# An antibody Fv against Mini-ribonuclease 3

The target is Mini-ribonuclease 3 from Bacillota, or possibly one domain of it. The site comprises two helical stretches, rich in polar and charged side chains, and an acidic loop at the C-terminal end.

Target sequence: MMDYRQINPLLLAYVGDAVFDLYVRAKLVKTMQLPVQELHKKATHYVRAAGQDAALQRLQSQLTETEAEIVRRGRNTKSRVPKNTGPAAYRRATGFEALLGWLYLTGQKARLEELLAQLAIGEEDEK

Starting Fv: VH: QVQLVQSGAEVKKPGASVKVSCKASGWTRNGRLIHWVRQAPGQGLEWMGYINPYSGAKKYNEKFRGKATMTSDTSASTAYMELSSLRSDDTAVYYCARHITKHNGFGYWGQGTTVTVSS VL: DIVMTQSPSTLSASVGDRVTITCKASQDVKNQLAWYQQKPGKAPKLLISDATSKASGVPSRFSGSGSGTEFTLTISSLQPDDFATYFCQQYNANTWTFGQGTKLEIK

Co-folded model of the target and the binder:
Amino acid sequence: MMDYRQINPLLLAYVGDAVFDLYVRAKLVKTMQLPVQELHKKATHYVRAAGQDAALQRLQSQLTETEAEIVRRGRNTKSRVPKNTGPAAYRRATGFEALLGWLYLTGQKARLEELLAQLAIGEEDEK
Amino acid sequence: QVQLVQSGAEVKKPGASVKVSCKASGWTRNGRLIHWVRQAPGQGLEWMGYINPYSGAKKYNEKFRGKATMTSDTSASTAYMELSSLRSDDTAVYYCARHITKHNGFGYWGQGTTVTVSS
Amino acid sequence: DIVMTQSPSTLSASVGDRVTITCKASQDVKNQLAWYQQKPGKAPKLLISDATSKASGVPSRFSGSGSGTEFTLTISSLQPDDFATYFCQQYNANTWTFGQGTKLEIK
């Protein structure tokens, strides 16, 4: 298994960004039968830095020590914060993406699905 | 409709063990975490831990490590909690619970299982 | 563990009163806090999640506020059905913890 310390956290986040975007889009399509324009609005809510920060807060108590360290390294990586995004939320989102990128690149598909399923993207509460 | 249905009340002697079940019925997904919460008579609520019934991954509140053992049967959509070496201060109502879709608040609760430990 | 301290422990009030229950966390829990109502012999019922978000079917007279270390549950006009015990709960840390409860008694 690849050592996460030997990969630039921004490269992990680069992969993780695509992983999360694909997961959210796929989950929304499978869960909702809405026009693409409406699905795009809903997807944007989840994949923006604030949405990723909320996802990380929900999952934080379930992370292993290694997973939490990967998030921390991604959060601490210096990068230019995009306009209209709070610096702290952006850094937490980068940490989340680094974790997802790590799980994906190391073939930990079951763990990746386990974590993302807890977010219940596009689901509503049962009556 | 959707329910968390727990096993019935138990009366046990000190030193025995008990296994409480929590069956998720009516759900379209059974892989979400099942949490266990204890309430001693006249007392508040205590979070005991959770199990992921799909993966078997679990986390214990350290207070209950060694006392409680959580397991699951994915094919039966059932989580279990076993309490060992029962003492009178294990007398309580034991709940299973699940969080709501958008937040970690427990929106779904079992009816509770009363475990009474007495000589 | 994060200690959740509720005040008051017991509150006597009349139908129609506005009541406020406070929950203080020993550490920052951000907005990761829920409120529950529990009646004798029944499981807790979720009222509020993420500090301010009302759960489905919860009457408008219930509201939650606060963030960080101090949180408030307010019932704007007490109804007979509201006499119960109320608990706060944080889910920000690795070990989730409840407040000790506030018993809301009639009169």

The helices present target residues Q57, R58, Q60, S61 and Q62, together with E113, E114, A117 and Q118. The loop adds A120 and E123 through K127. Binder residues are marked HC for heavy chain or LC for light chain, and are numbered sequentially along each chain.

Each candidate carries one substitution and is compared with the reference, the best design so far. All structures and outcomes come from computational predictions assessed at the interface, and none is measured.

## CDR-H1 and CDR-H3

According to the prediction, L to K at HC position 33 makes the binder far worse at holding the target. In the reference, this CDR-H1 leucine rests against target Q118, whereas the lysine variant cannot be placed with confidence. A flexible, charged chain is probably a poor replacement for the leucine's nonpolar packing surface.

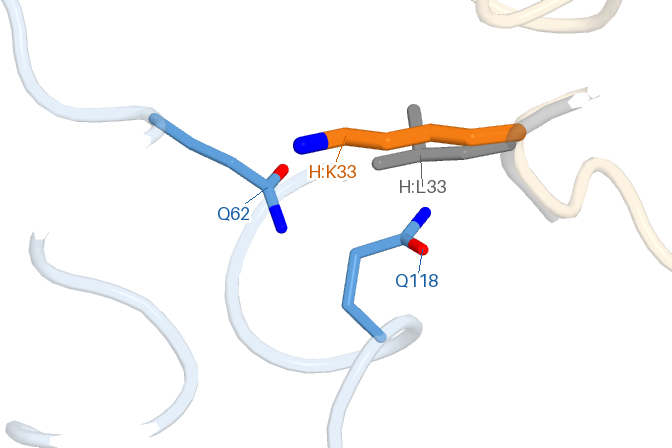
L to K at HC position 33 is overlaid on the reference pose, with the old side chain gray, the new one orange and target Q62 and Q118 blue. The close-ups each come from a single predicted structure, whose polar contacts are dashed; some don't hold up in repeat predictions, and the text doesn't count them.

Substituting I to H at HC position 100 likely makes the Fv a much looser binder than the reference. The isoleucine, in CDR-H3, only grazes target R58 and D125, yet histidine leaves no reliable binding mode. Such slight contacts do not explain the loss, though the isoleucine may support the shape of its loop.

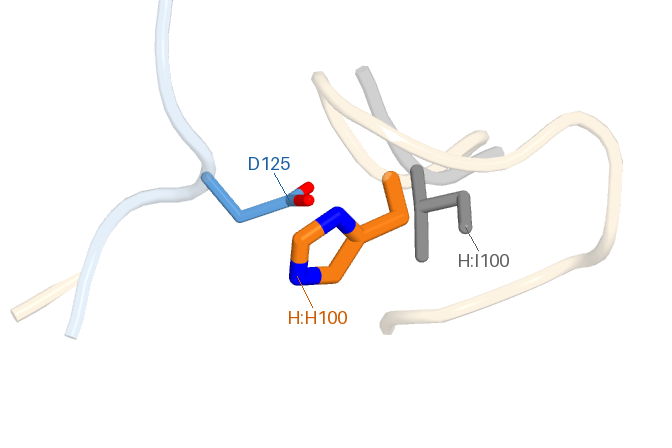
I to H at HC position 100 is overlaid on the reference pose beside target D125.

N to G at HC position 104 is a large predicted loss for binding. This CDR-H3 asparagine forms a hydrogen bond with the backbone of target R58. Glycine has no side chain to supply that bond and may also loosen the loop, and the modelled complex becomes uncertain. The starting design remains the reference.

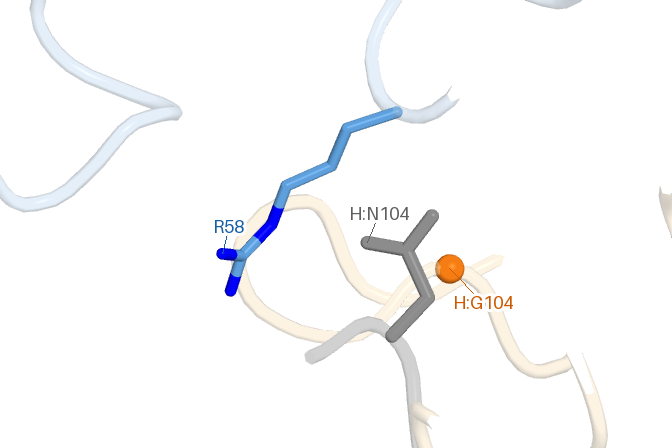
N to G at HC position 104 is shown with target R58.

## The rim of the interface

Set against the reference, the variant with S to K at HC position 55 is modelled as a roughly equivalent binder. The CDR-H2 serine donates a hydrogen bond to target E114, while lysine lies against that glutamate without forming a salt bridge. One contact apparently offsets the other, and serine stays.

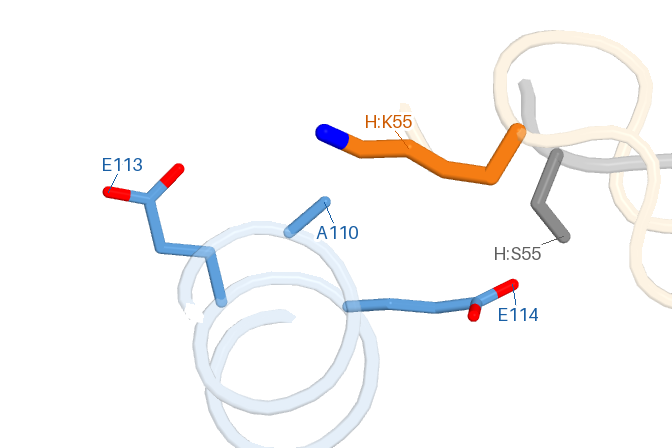
S to K at HC position 55 is shown with target A110, E113 and E114.

When the variant with R to F at HC position 29 is compared with the reference, its computed binding is far inferior. The CDR-H1 arginine makes only glancing contact with target T31, and the phenylalanine variant has no dependable placement. The contacts leave this unexplained, although removing a positive charge near an acidic site could contribute.

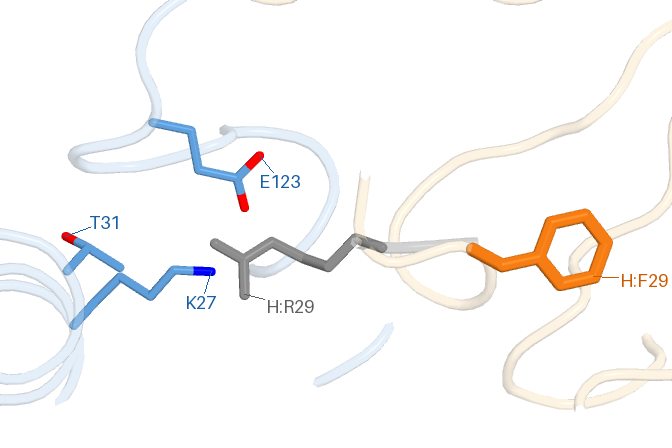
R to F at HC position 29 is shown with target K27, T31 and E123.

The likely effect of N to G at LC position 92 is that binding gets stronger. The CDR-L3 asparagine has no persistent target contact, and glycine merely brushes target Q60 and S61. Elsewhere, HC K102 gains a salt bridge to target E124 and a backbone hydrogen bond to target D125. Meanwhile HC T101 loses its bond to the backbone of that aspartate, and HC Y108 loses its bond to the same residue. Removing the side chain may let the Fv settle differently against the site. This candidate becomes the reference.

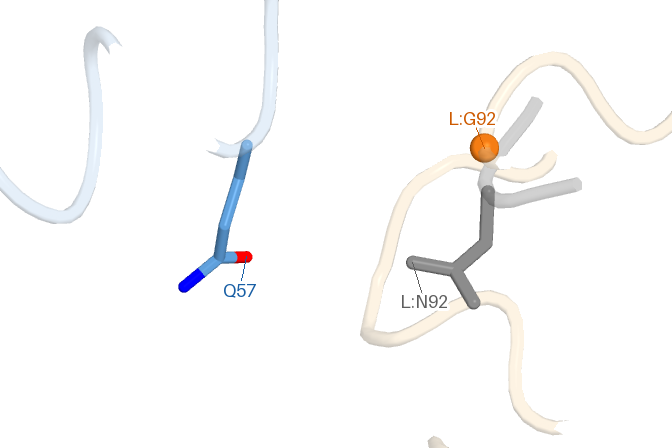
N to G at LC position 92 is shown with target Q57.

## Along the target helices

With V in place of L at HC position 33, the binder is predicted to hold the target far less well. In the current reference, leucine lies against both target Q62 and Q118, but with valine no convincing complex emerges. Valine is nonpolar too, though shorter and branched nearer the backbone. Together with the lysine result, this suggests that reach and shape matter as well as hydrophobicity.

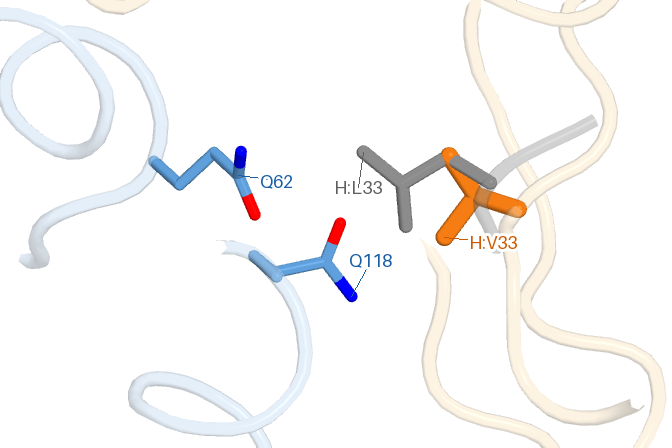
L to V at HC position 33 is overlaid on the reference pose beside target Q62 and Q118.

N to F at HC position 104 is expected to give a much looser binder than the reference. The asparagine now bonds to both the backbone and the side chain of target R58. Phenylalanine can make neither hydrogen bond and needs more room, which plausibly explains why its binding mode is unresolved.

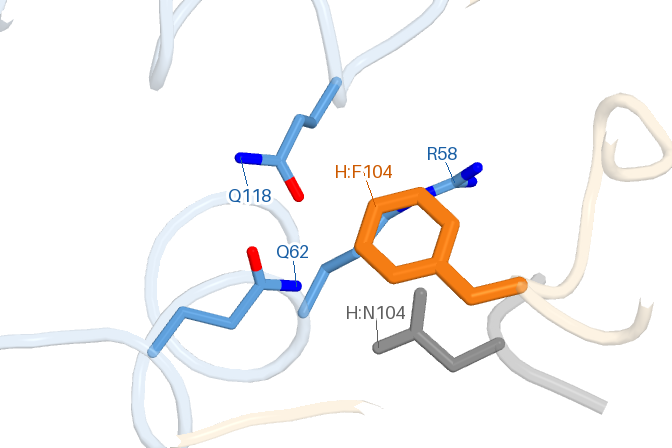
N to F at HC position 104 is shown with target R58, Q62 and Q118.

A to T at HC position 57 is a computed gain for binding. The CDR-H2 alanine scarcely reaches target E114, whereas threonine both leans on it and forms a hydrogen bond with it. A hydroxyl on a short, branched side chain seems well placed for this carboxylate. The substitution joins LC G92 in the new reference.

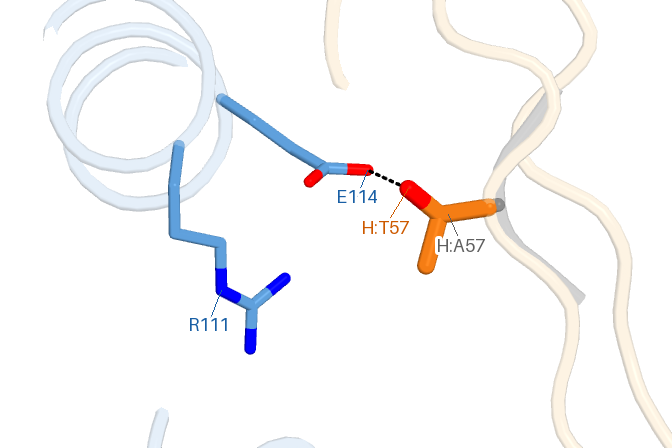
A to T at HC position 57 is shown with target R111 and E114.

## CDR-H3 and the acidic loop

The variant with K to A at HC position 102 is a far weaker binder than the reference in the prediction. Alanine keeps the backbone hydrogen bond to target R58 and still touches D125. It loses the salt bridge and packing with target E124, along with the backbone bond to D125.

The effects spread along the target loop. HC T101 also loses its backbone bond to D125, packing against E126 passes from HC V2 to HC T101 and HC Y108, and LC S56 meets K127. The lysine probably helps hold this acidic segment in position, and it is retained.

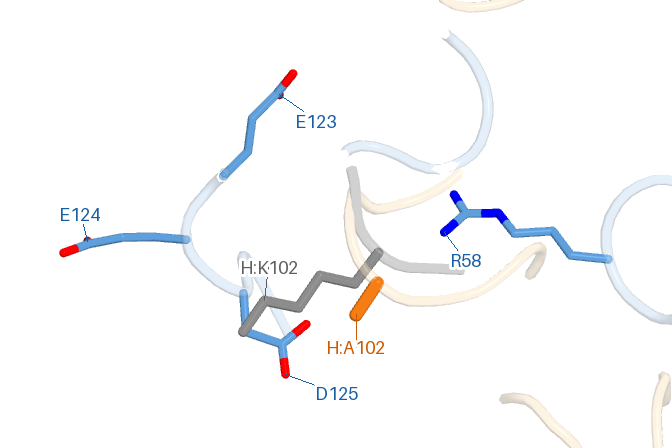
K to A at HC position 102 is shown with target R58, E123, E124 and D125.

Compared with the reference, the variant with I to S at HC position 100 shows greatly inferior modelled binding. The isoleucine again only skims target R58 and D125, and serine yields no trustworthy complex. Since a small polar residue and a polar ring both fare badly, a hydrophobic role within the antibody is a reasonable inference, though the target contacts cannot establish it.

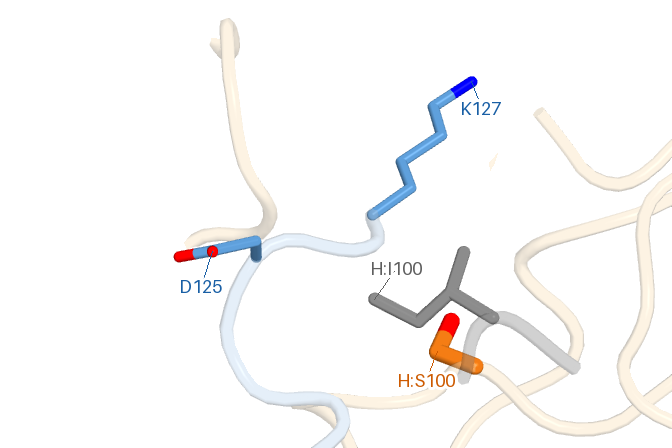
I to S at HC position 100 is shown with target D125 and K127.

## Around target E114 and R58

The prediction is that S to A at HC position 55 makes the binder better at holding the target. The serine's hydrogen bond to target E114 gives way to simple packing. With HC N52 and HC T57 already bonding to that glutamate, another hydroxyl may not repay the cost of shedding its water. Lysine also packed here, without benefit, but it is much larger and was tried before HC T57 was present. Alanine is carried into the new reference.

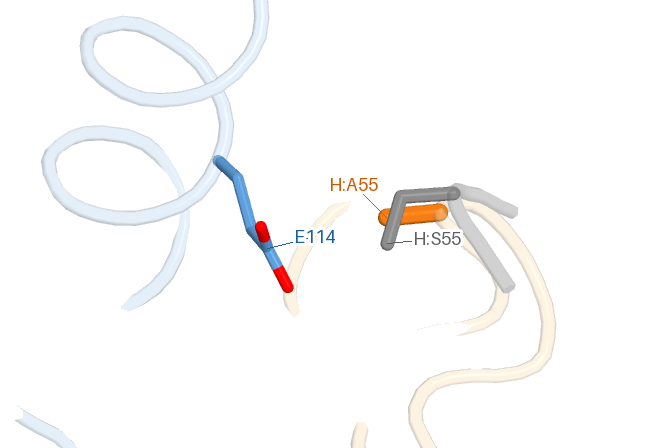
S to A at HC position 55 is shown with target E114.

By the same kind of prediction, N to I at HC position 52 leaves the binder far worse at holding the target. This CDR-H2 asparagine donates a hydrogen bond to target E114, and the isoleucine variant cannot be positioned reliably. A branched hydrocarbon probably deprives the carboxylate of a partner and may crowd it.

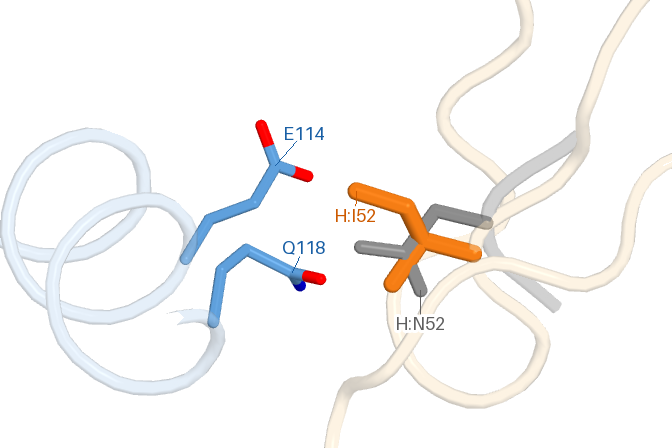
N to I at HC position 52 is shown with target E114 and Q118.

N to T at HC position 104 likely produces a far looser binder than the reference. The asparagine's bonds to the backbone and side chain of target R58 give way to an ill-defined complex. Threonine is polar, but it is shorter and lacks an amide. Alongside glycine and phenylalanine, it points to a need for asparagine's particular arrangement of donor and acceptor.

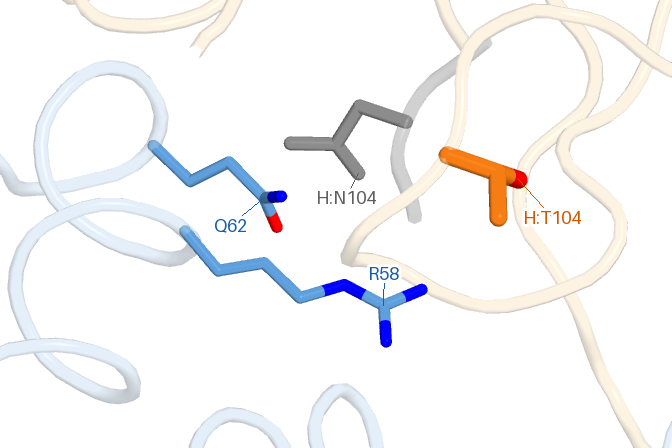
N to T at HC position 104 is overlaid on the reference pose beside target R58 and Q62.

T to R at HC position 57 is about binding-neutral in the model. Arginine replaces the hydrogen bond to target E114 with a salt bridge and keeps the packing, but it also presses against the like-charged target R111. Hydrogen bonds appear from HC H99 and the HC I100 backbone to target R58. HC T101 trades a bond to target E126 for one to D125, and HC N52 loses its bond to target E114. Gains and costs appear to cancel, so threonine stays.

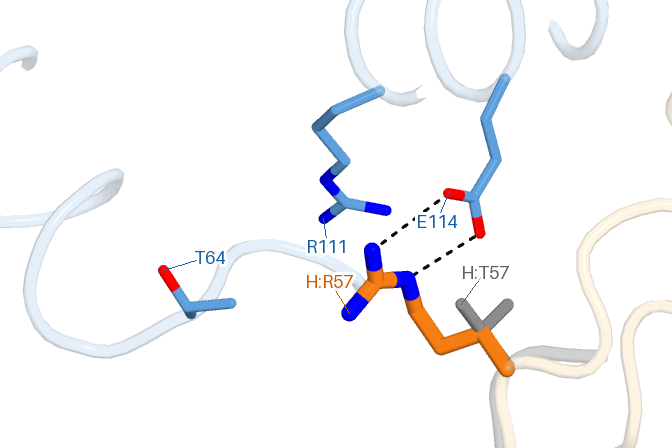
T to R at HC position 57 is shown with target T64, R111 and E114.

## The CDR-L3 edge

The variant with N to T at LC position 94 is predicted to bind about as well as the reference. Asparagine lightly touches target Q60 and S61, and threonine grazes only S61. The backbone bond from HC G31 to target Q118 disappears without evident cost. This peripheral position seems to accept either small polar residue, and the reference is unchanged.

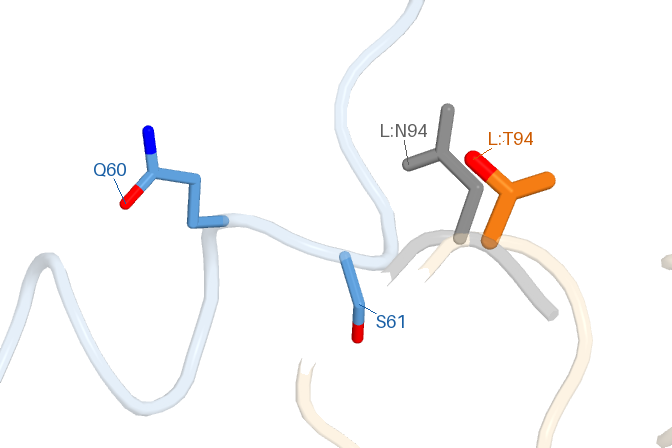
N to T at LC position 94 is shown with target Q60 and S61.

Set against the reference, the variant with G to T at LC position 92 has far inferior computed binding. Glycine sits just within reach of target Q60 and S61, while threonine gives no credible arrangement of the complex. Glycine thus outperforms both asparagine and threonine, perhaps because space is tight or because the loop needs a backbone conformation that glycine adopts more easily.

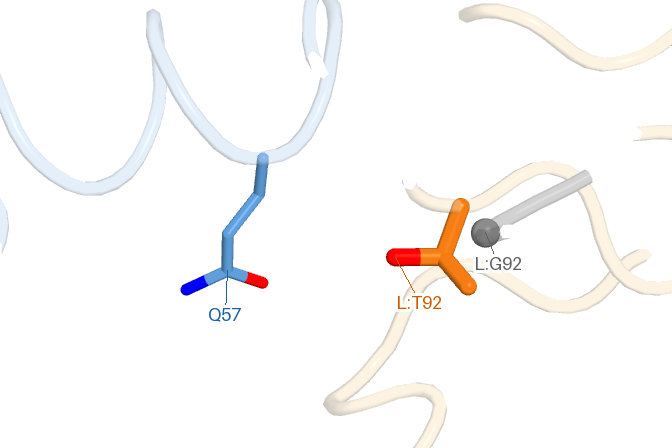
G to T at LC position 92 is overlaid on the reference pose beside target Q57.

## The interface as a whole

The best design in the series combines N to G at LC position 92, A to T at HC position 57 and S to A at HC position 55. Its predicted binding is far better than that of the starting Fv, and its interface is modelled with moderate confidence.

Final Fv: VH: QVQLVQSGAEVKKPGASVKVSCKASGWTRNGRLIHWVRQAPGQGLEWMGYINPYAGTKKYNEKFRGKATMTSDTSASTAYMELSSLRSDDTAVYYCARHITKHNGFGYWGQGTTVTVSS VL: DIVMTQSPSTLSASVGDRVTITCKASQDVKNQLAWYQQKPGKAPKLLISDATSKASGVPSRFSGSGSGTEFTLTISSLQPDDFATYFCQQYGANTWTFGQGTKLEIK

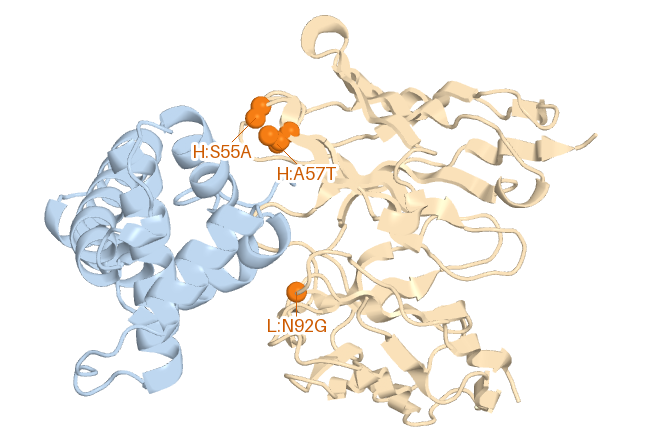
The whole final complex is shown with the target pale blue, the binder pale orange and the side chains that differ from the start as orange spheres.

The predictions favor an interface carried mainly by the heavy chain. On the helices, they favor an asparagine amide at HC 104 for target R58, and leucine at HC 33 against target Q62 and Q118. Target E114 is best served by compact hydrogen-bond donors at HC 52 and HC 57, with a small nonpolar neighbor at HC 55. Adding positive charge at HC 55 or HC 57 brings no net benefit.

At the acidic loop, the favored design pairs HC R32 with target E123 and E126, and HC R98 with E126, while HC T101 supplies packing and hydrogen bonds. Lysine is preferred to alanine at HC 102, although its salt bridge to target E124 is absent from the final model. The light chain meets target Q57 through LC K30 and LC Q32, and target S61 through LC W96, and does best with glycine at LC 92.

The predictions argue against shortening or charging HC L33, replacing the amides of HC N52 and HC N104, or adding bulk at LC 92. They also favor keeping HC I100 and HC R29, which hardly touch the target yet tolerate none of the replacements tried.